# Side-chain swaps in an antibody Fv against lysozyme

An arginine on a lysozyme helix was the most distinctive residue of this site, met in the starting antibody by aromatic rings, an asparagine and a glutamate. All structures and binding effects here are computed estimates that experiments would have to confirm.

Lysozyme target: MDEDNEAQLVVELRVDEGVRYTPYRDTKGFLTVGAGHNLDASPLPDGWTYPLTDDLVNVLLESDLQNVFDDLDNALPWWRGMDDVRQRVICNMCFNLGLTKLLGFRNTLTAMRQGRYADAATGMLASAWASQVGARAARLANMMKNGV

Starting Fv: VH: QVQLVESGGGVVRPGRSLRLSCAASGFTIDNIGANWVRQAPGKGLEWVAYIHTFFDITYYRDSVKGRFTISRDDSKNTLYLQMNSLRTEDTAVYYCARDAEERDGDFYLPLGMDVWGLGTTVTVSS VL: DIVMTQSPLSLSVTPGEPASISCRSSQSLLERGGSILLDWYLQKPGHSPQLLIYLVSNRFSGVPDRFSGSGSGTEYTLKISRVEAEDVGVYYCMQSRVSSKTFGQGTKLEIK

Predicted complex (target, then binder):
Amino acid sequence: MDEDNEAQLVVELRVDEGVRYTPYRDTKGFLTVGAGHNLDASPLPDGWTYPLTDDLVNVLLESDLQNVFDDLDNALPWWRGMDDVRQRVICNMCFNLGLTKLLGFRNTLTAMRQGRYADAATGMLASAWASQVGARAARLANMMKNGV
Amino acid sequence: QVQLVESGGGVVRPGRSLRLSCAASGFTIDNIGANWVRQAPGKGLEWVAYIHTFFDITYYRDSVKGRFTISRDDSKNTLYLQMNSLRTEDTAVYYCARDAEERDGDFYLPLGMDVWGLGTTVTVSS
Amino acid sequence: DIVMTQSPLSLSVTPGEPASISCRSSQSLLERGGSILLDWYLQKPGHSPQLLIYLVSNRFSGVPDRFSGSGSGTEYTLKISRVEAEDVGVYYCMQSRVSSKTFGQGTKLEIK
Repeated sequence: MDEDNEAQLVVELRVDEGVRYTPYRDTKGFLTVGAGHNLDASPLPDGWTYPLTDDLVNVLLESDLQNVFDDLDNALPWWRGMDDVRQRVICNMCFNLGLTKLLGFRNTLTAMRQGRYADAATGMLASAWASQVGARAARLANMMKNGV
Repeated sequence: QVQLVESGGGVVRPGRSLRLSCAASGFTIDNIGANWVRQAPGKGLEWVAYIHTFFDITYYRDSVKGRFTISRDDSKNTLYLQMNSLRTEDTAVYYCARDAEERDGDFYLPLGMDVWGLGTTVTVSS
Repeated sequence: DIVMTQSPLSLSVTPGEPASISCRSSQSLLERGGSILLDWYLQKPGHSPQLLIYLVSNRFSGVPDRFSGSGSGTEYTLKISRVEAEDVGVYYCMQSRVSSKTFGQGTKLEIK
């Protein structure tokens, strides 16, 4: 993912996850801080204190995104061949779902790989995930379908 | 009846090659995750390699990268492990194991390795 | 690689009594979406391994309800509420959190 596209993804994730500077429980009950950083999955480095600064929130988000890119590179290496917008969609989904649940979208991912983006958008909306995240899924499905 | 049957093991000298086969019956291999797992004599289980035939991905343990290649032949419903540049530490029983999956509508949930073969023995000795 | 450390490595149990096997990982097995990628296997003497527990706590089909799994983060436990003679063998935890999957060393369970 190029730098400009990653910067846009960071903006989108900060909106979708919200930014919090002290820990809270998200809608799934996970201890969370920053821009959707799951503390139960990845504790903070030693010596960090609350509230976090905005710079430290960005450090966590960039680290979490690198893990998302590594996961996608290993499991779905074709993902970097999509256009900038659709790259951001699959990264946003992986960030929210985790790799294991993302890979459950077998037909949807096949449609993405084949460039059948309207079918992929339909598959995204036909999921329990879409019901759980509401407007986030609708926006991402529109981006998948339309490329903007 | 779901089954995996390994074959192709034998005794070879270091530096030689072997190809293991894993023949599947009762299901097709065109949309599965599968693993090779080995067990040296008197030792524990060690994961070797993974393939997901639907996503076309493979993973290898570091000690076999560049030497071992996992592959498939859908027409024979068979998976393979090509083992090149064999070393004495590769001596083991080699198991082929299929990932279990649970389907929930259009989603597939992975459940660990539910079907194991009986294994094939590879001995690498001078 | 994620190192999986089992304790104890050997366990001798009187039939009908409980048993507990621990598995510690060198890093969290929790994926950011909430999945915890830890499974348990049993290898009975002379047999191939068999799946017992997947995703920490879910019993695989046909596994008796005396087997249970629990844990989070880096610490996981397999419990047998009442050990029976058929439970003899070597128990392995396995992580698939990262692409390089790893087993614990194994725990040999024997009957006293």

Binder residues are marked heavy or light and numbered sequentially along each chain; all other residues belong to lysozyme. Each variant was built on and compared with the best design so far, called the template.

## 1. Light L30V

Light Leu30, in CDR-L1, rested against Phe30, Asp40 and Ala41. Against the starting design, L30V won on predicted binding by a wide margin and became the template. Valine kept the same partners, while heavy Phe107 gained contact with Lys101 and light Gly33 lost its backbone hydrogen bond to that lysine. The shorter side chain may have let the loop settle more comfortably.

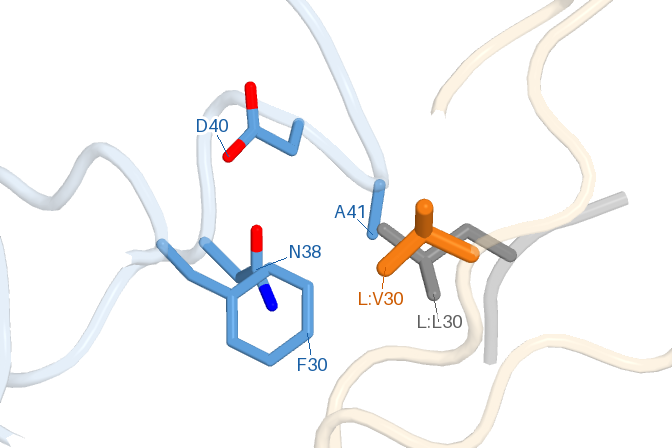
Light L30V is shown with Phe30, Asp40 and Ala41, the old side chain gray, the new one orange and the target residues blue. Only one of the repeated predictions is pictured each time, with dashes for its possible hydrogen bonds; only those that persist from model to model count as bonds in the text.

## 2. Light R32V

Light Arg32, in CDR-L1, formed a salt bridge with Asp64, lay against Phe95 and hydrogen-bonded to the Gly36 and Phe95 backbones, while its own backbone bonded to Asn38. The computed effect of R32V was unfavorable. Valine exchanged all these contacts for one with Gly98. A branched, nonpolar side chain probably suited these polar surroundings poorly.

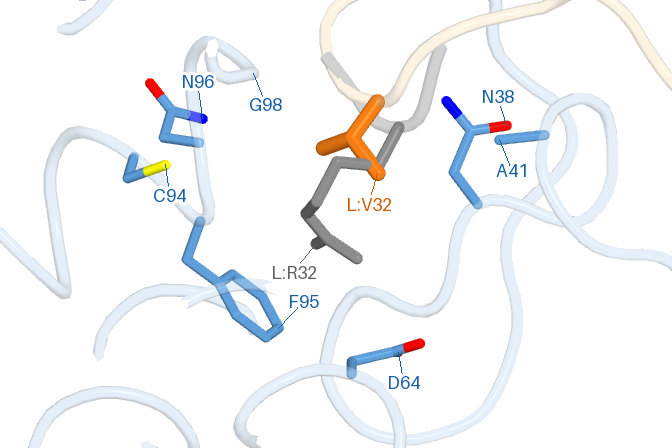
Light R32V is shown with Asp64, Phe95 and Gly98.

## 3. Heavy D106G

Heavy Asp106, in CDR-H3, only grazed Gly104 through Asn107 and Gly123. The D106G variant was predicted to bind about as well and was not kept. Glycine made no lasting contact, and heavy Phe107 and heavy Tyr108 lost their hold on Gly104. The aspartate apparently contributed little.

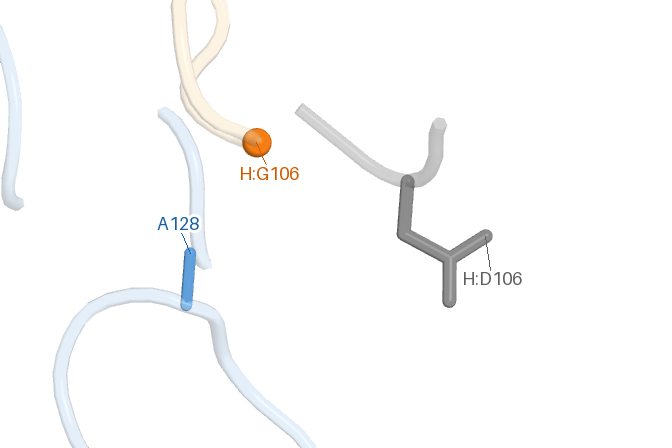
Heavy D106G is shown with Ala128, the old binder laid onto the new pose.

## 4. Light S35G

Light Ser35, in CDR-L1, brushed Lys101. For S35G, the prediction was worse binding. Glycine had no stable partner, and the contacts did not explain the drop, though added loop flexibility might have contributed.

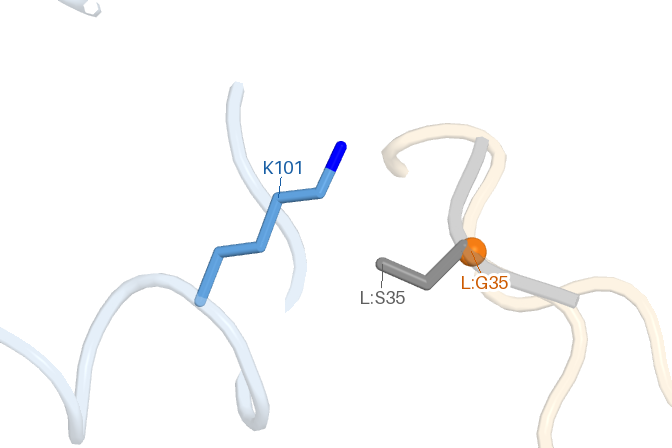
Light S35G is shown with Lys101.

## 5. Light G33N

In the template, the backbone of light Gly33 hydrogen-bonded to Lys28. G33N produced far looser modelled binding. Asparagine leaned on Leu97 and bonded to its backbone, but light Glu31 lost its contact with Gly98 and its bonds to the Leu99 and Thr100 backbones. Making room for a side chain likely distorted this stretch of CDR-L1.

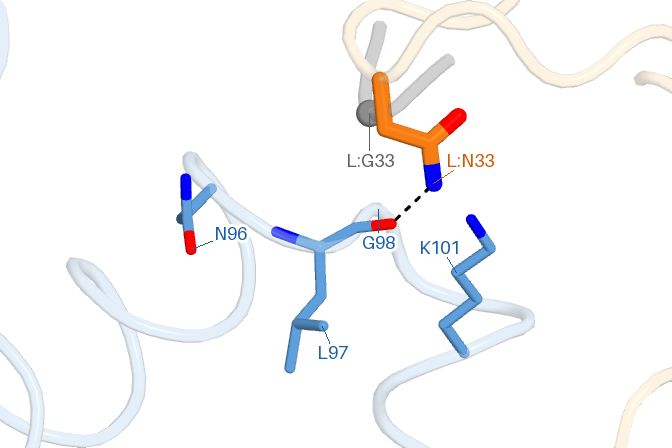
Light G33N is shown with Leu97, Gly98 and Lys101.

## 6. Heavy E101P and light L37N

Heavy Glu101, in CDR-H3, formed a salt bridge with Arg106, and light Leu37, in CDR-L1, scarcely reached Thr100. Against the template, E101P with L37N lost on predicted binding. The asparagine hydrogen-bonded to Thr100, while the proline had no steady partner. Heavy Glu102 took over the salt bridge, yet Arg106 lost its hydrogen bonds from heavy Asn31 and heavy His52 and its packing with heavy Tyr108. Disruption around Arg106 was a plausible cause, although neither swap was tested alone.

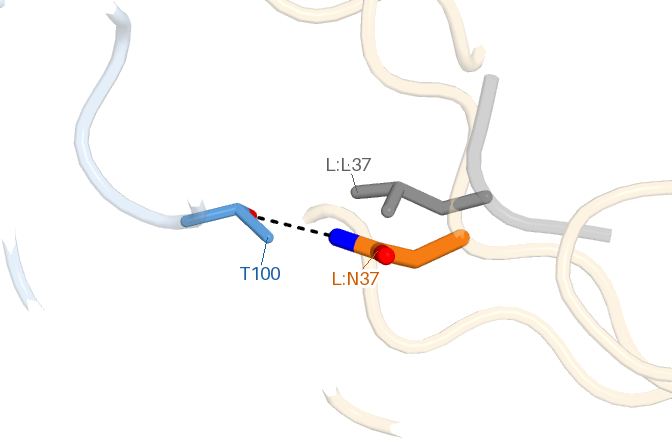
Light L37N is shown with Thr100.

## 7. Heavy F55L and light G33F

Heavy Phe55, in CDR-H2, sat among Leu76, Leu103, Arg106 and Leu109, and light Gly33 bonded to Lys28. The computed effect of F55L with G33F was strongly unfavorable. The leucine retained Leu103 and Arg106, while the new ring reached Leu97, Ala128, Trp129 and Gln132. The binder shifted, parting heavy Pro110 from Thr100 and CDR-L1 from Asp40. Bulk in place of glycine may have forced the move, but this pair alone could not show that.

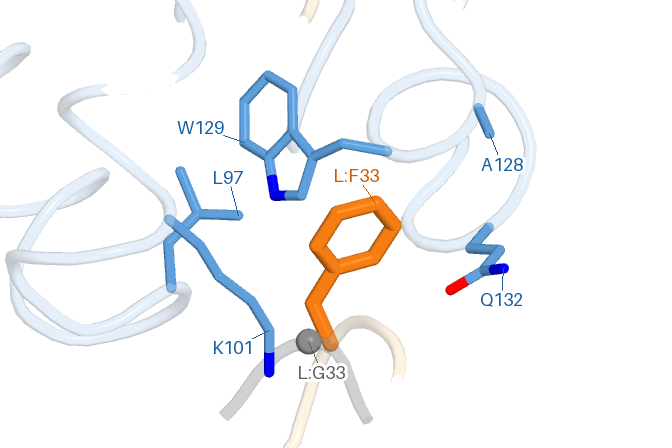
Light G33F is shown with Leu97, Trp129 and Gln132, the old binder laid onto the new pose.

## 8. Heavy F55L

Here only heavy Phe55 was swapped, in its leucine-rich patch beside Arg106. The F55L variant was predicted to bind far better and became the template. Leucine gave up Leu76 but kept Leu103, Arg106 and Leu109. Its neighbors gained packing: heavy His52 on Arg106, heavy Ile57 on Leu103 and heavy Tyr59 on Asn74. A smaller hydrophobic group probably let CDR-H2 sit closer to the helices. This result also implicated light G33F in the preceding loss.

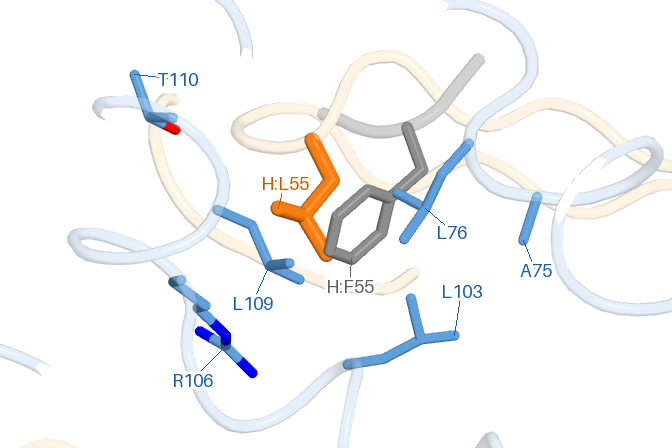
Heavy F55L is shown with Leu103, Arg106 and Leu109.

## 9. Heavy H52N

Heavy His52, in CDR-H2, lay against Arg106 and hydrogen-bonded to it. For H52N, the prediction was no real difference, and the template stayed. Asparagine hardly reached Arg106, but heavy Phe54 gained contact with Asn107, which may have compensated.

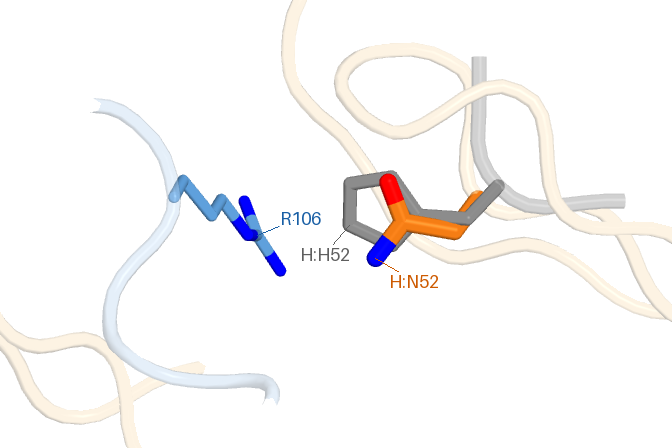
Heavy H52N is shown with Arg106.

## 10. Heavy F54D and L55V

In CDR-H2, heavy Phe54 pressed against Arg106, and heavy Leu55 against Leu103, Arg106 and Leu109. Together, F54D and L55V produced far looser modelled binding. Aspartate merely skimmed Arg106, Thr110 and Arg113, and valine only Arg113. A negative charge near arginines apparently could not replace the lost nonpolar packing, though each swap's share was unknown.

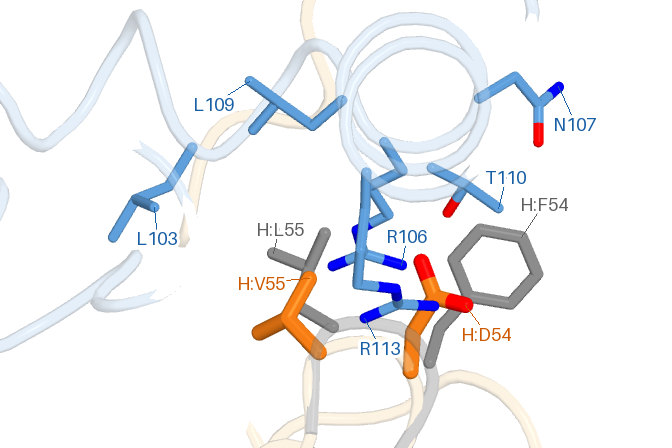
Heavy F54D and L55V are shown with Leu103, Arg106 and Arg113.

## 11. Light R32N

Light Arg32 still engaged Gly36, Asn38, Asp64 and Phe95. Against the template, R32N lost on predicted binding. Asparagine preserved the hydrogen bonds with Asn38 and Phe95 but dropped the Gly36 bond, the salt bridge and the Phe95 packing. The contacts did not establish which change, if any, caused the decline.

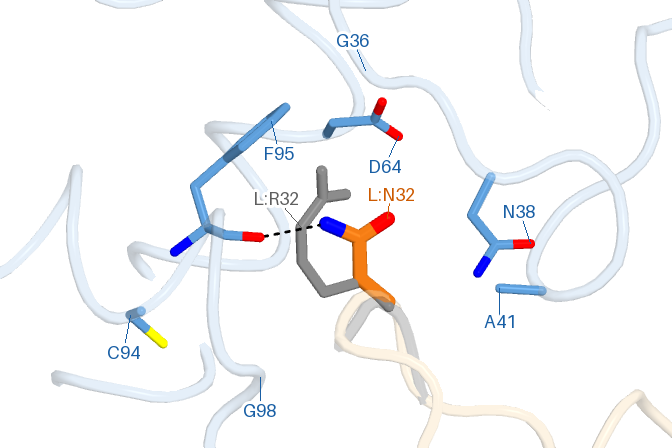
Light R32N is shown with Asn38, Asp64 and Phe95.

## 12. Heavy F54K and light E31Q

Heavy Phe54 rested on Arg106. Light Glu31, in CDR-L1, lay along Gly98, Leu99 and Thr100, bonding to the backbones of the last two and to the Thr100 side chain. The computed effect of F54K with E31Q was unfavorable. Lysine touched Thr110 instead of Arg106, and glutamine kept only the Thr100 bonds. Either swap could have hurt: lysine brought positive charge near an arginine, and a neutral amide generally accepts hydrogen bonds less strongly than a carboxylate.

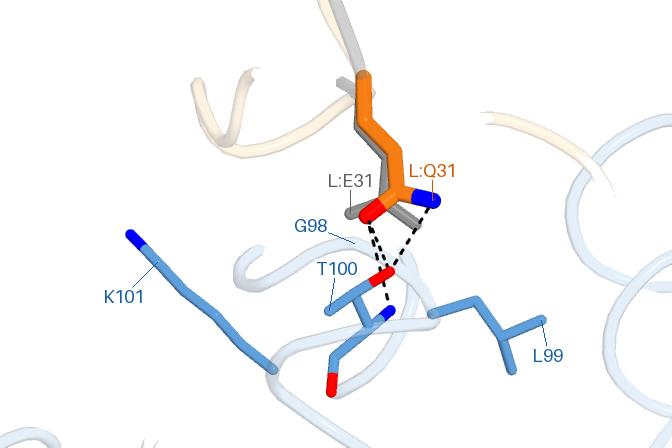
Light E31Q is shown with Gly98, Leu99 and Thr100.

## 13. Heavy D104T and light S35L

Heavy Asp104, in CDR-H3, made only glancing contact with Ala128, as did light Ser35 with Lys101. The variant with D104T and S35L was predicted to bind better, and both swaps entered the template. Threonine had no consistent partner, whereas leucine packed against Thr100 and Lys101; light Glu31 lost its Leu99 bond. Covering the nonpolar parts of Thr100 and Lys101 could explain the gain, but the swaps were not separated.

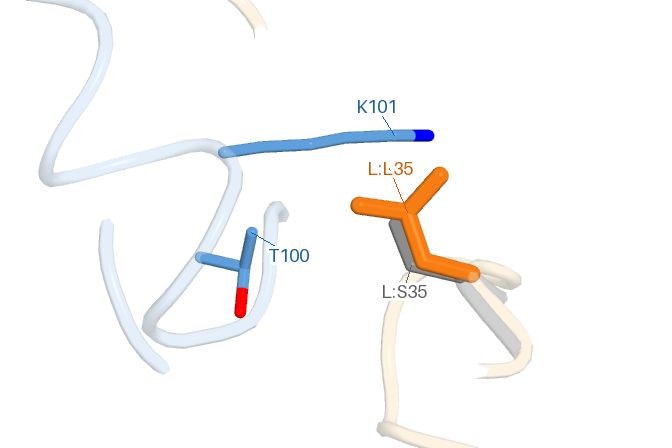
Light S35L is shown with Thr100 and Lys101.

## 14. Light R32K

In the new template, light Arg32 bonded to the Gly36 and Phe95 backbones, paired with Asp64 and lay against Phe95. For R32K, the prediction was essentially unchanged binding, so arginine stayed. Lysine retained only the Phe95 packing, suggesting that arginine's polar contacts brought little net benefit here.

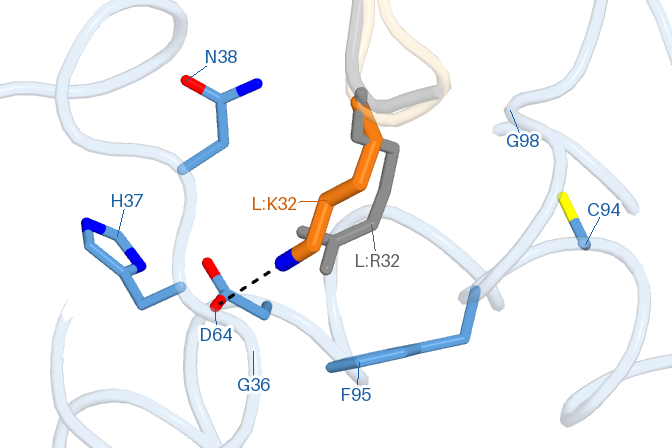
Light R32K is shown with Gly36, Asp64 and Phe95.

## 15. Heavy F107Y

Heavy Phe107, in CDR-H3, covered Lys101, Gly104 and Phe105. F107Y produced roughly equivalent modelled binding and was not carried forward. Tyrosine touched the same residues, so the shared ring probably did the work.

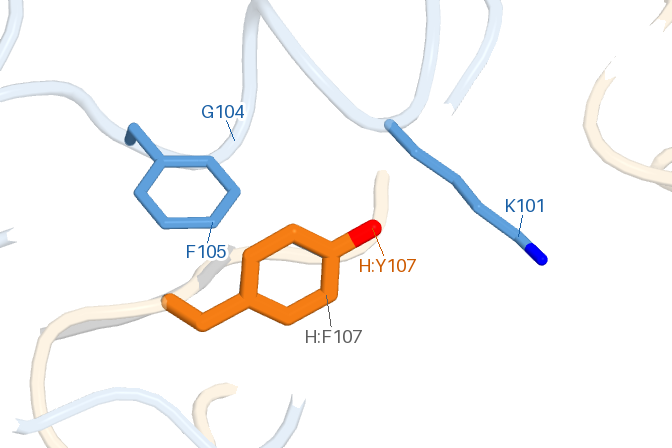
Heavy F107Y is shown with Lys101, Gly104 and Phe105.

## 16. Light R32S

Light Arg32, with its contacts to Gly36, Asp64 and Phe95, was shortened to serine. R32S tied with the template on predicted binding and was not adopted. Serine made just a backbone hydrogen bond to Asn38. The salt bridge thus seemed dispensable in this template; the losses with valine and asparagine may have reflected their shapes or the earlier templates.

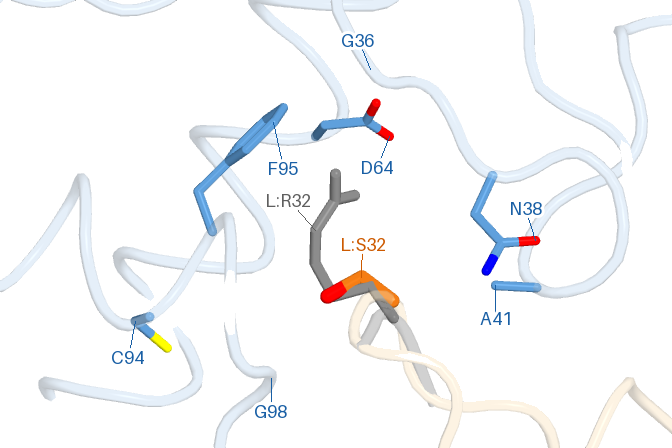
Light R32S is shown with Asn38, Asp64 and Phe95.

## 17. Light E31R

Light Glu31 ran along Gly98 through Thr100, hydrogen-bonding to the threonine's backbone and side chain. The computed effect of E31R was strongly unfavorable. Arginine left that segment for a salt bridge with Asp71, and the binder moved, separating heavy Tyr59 from Asn74 and light Ser28 from Ala41. A long, positive hydrogen-bond donor probably could not stand in for an acceptor at Thr100.

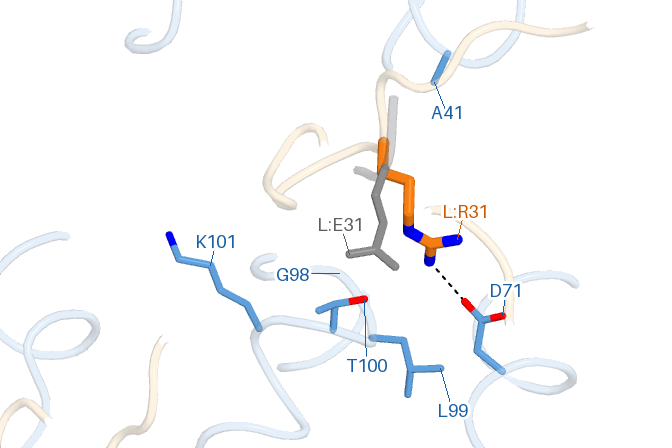
Light E31R is shown with Asp71, Gly98 and Thr100.

## The final design and what the predictions favored

The best design came from variant 13 and carried light L30V, light S35L, heavy F55L and heavy D104T. It was predicted to bind far better than the start, and its interface was modelled with confidence.

Final Fv: VH: QVQLVESGGGVVRPGRSLRLSCAASGFTIDNIGANWVRQAPGKGLEWVAYIHTFLDITYYRDSVKGRFTISRDDSKNTLYLQMNSLRTEDTAVYYCARDAEERTGDFYLPLGMDVWGLGTTVTVSS VL: DIVMTQSPLSLSVTPGEPASISCRSSQSLVERGGLILLDWYLQKPGHSPQLLIYLVSNRFSGVPDRFSGSGSGTEYTLKISRVEAEDVGVYYCMQSRVSSKTFGQGTKLEIK

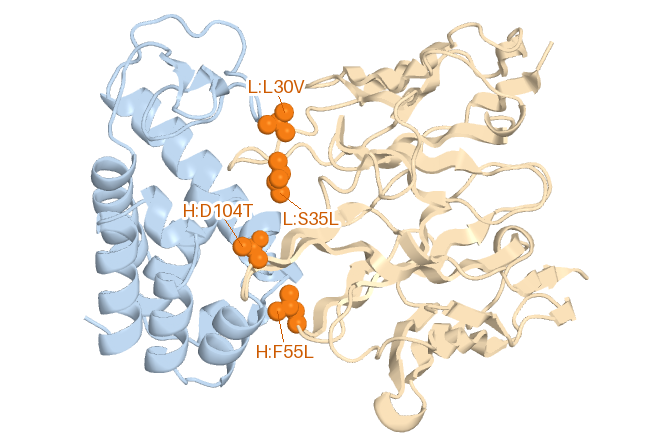
The final complex is shown with lysozyme pale blue, the binder pale orange and the side chains that differ from the start as orange spheres.

The predictions most clearly favored modestly sized hydrophobic residues: leucine at heavy 55 against Leu103, Arg106 and Leu109, and valine at light 30 against Phe30, Asp40 and Ala41. They also favored glutamate at light 31, facing Thr100, and glycine at light 33. Paired swaps gave less direct support for phenylalanine at heavy 54 and glutamate at heavy 101 around Arg106, and for leucine at light 35.

Heavy 107 accepted phenylalanine or tyrosine, and light 32 accepted arginine, lysine or serine. The predictions argued against valine or asparagine at light 32, charge reversal at light 31, larger residues at light 33, glycine at light 35, and stripping the nonpolar packing from heavy 54 and 55 together.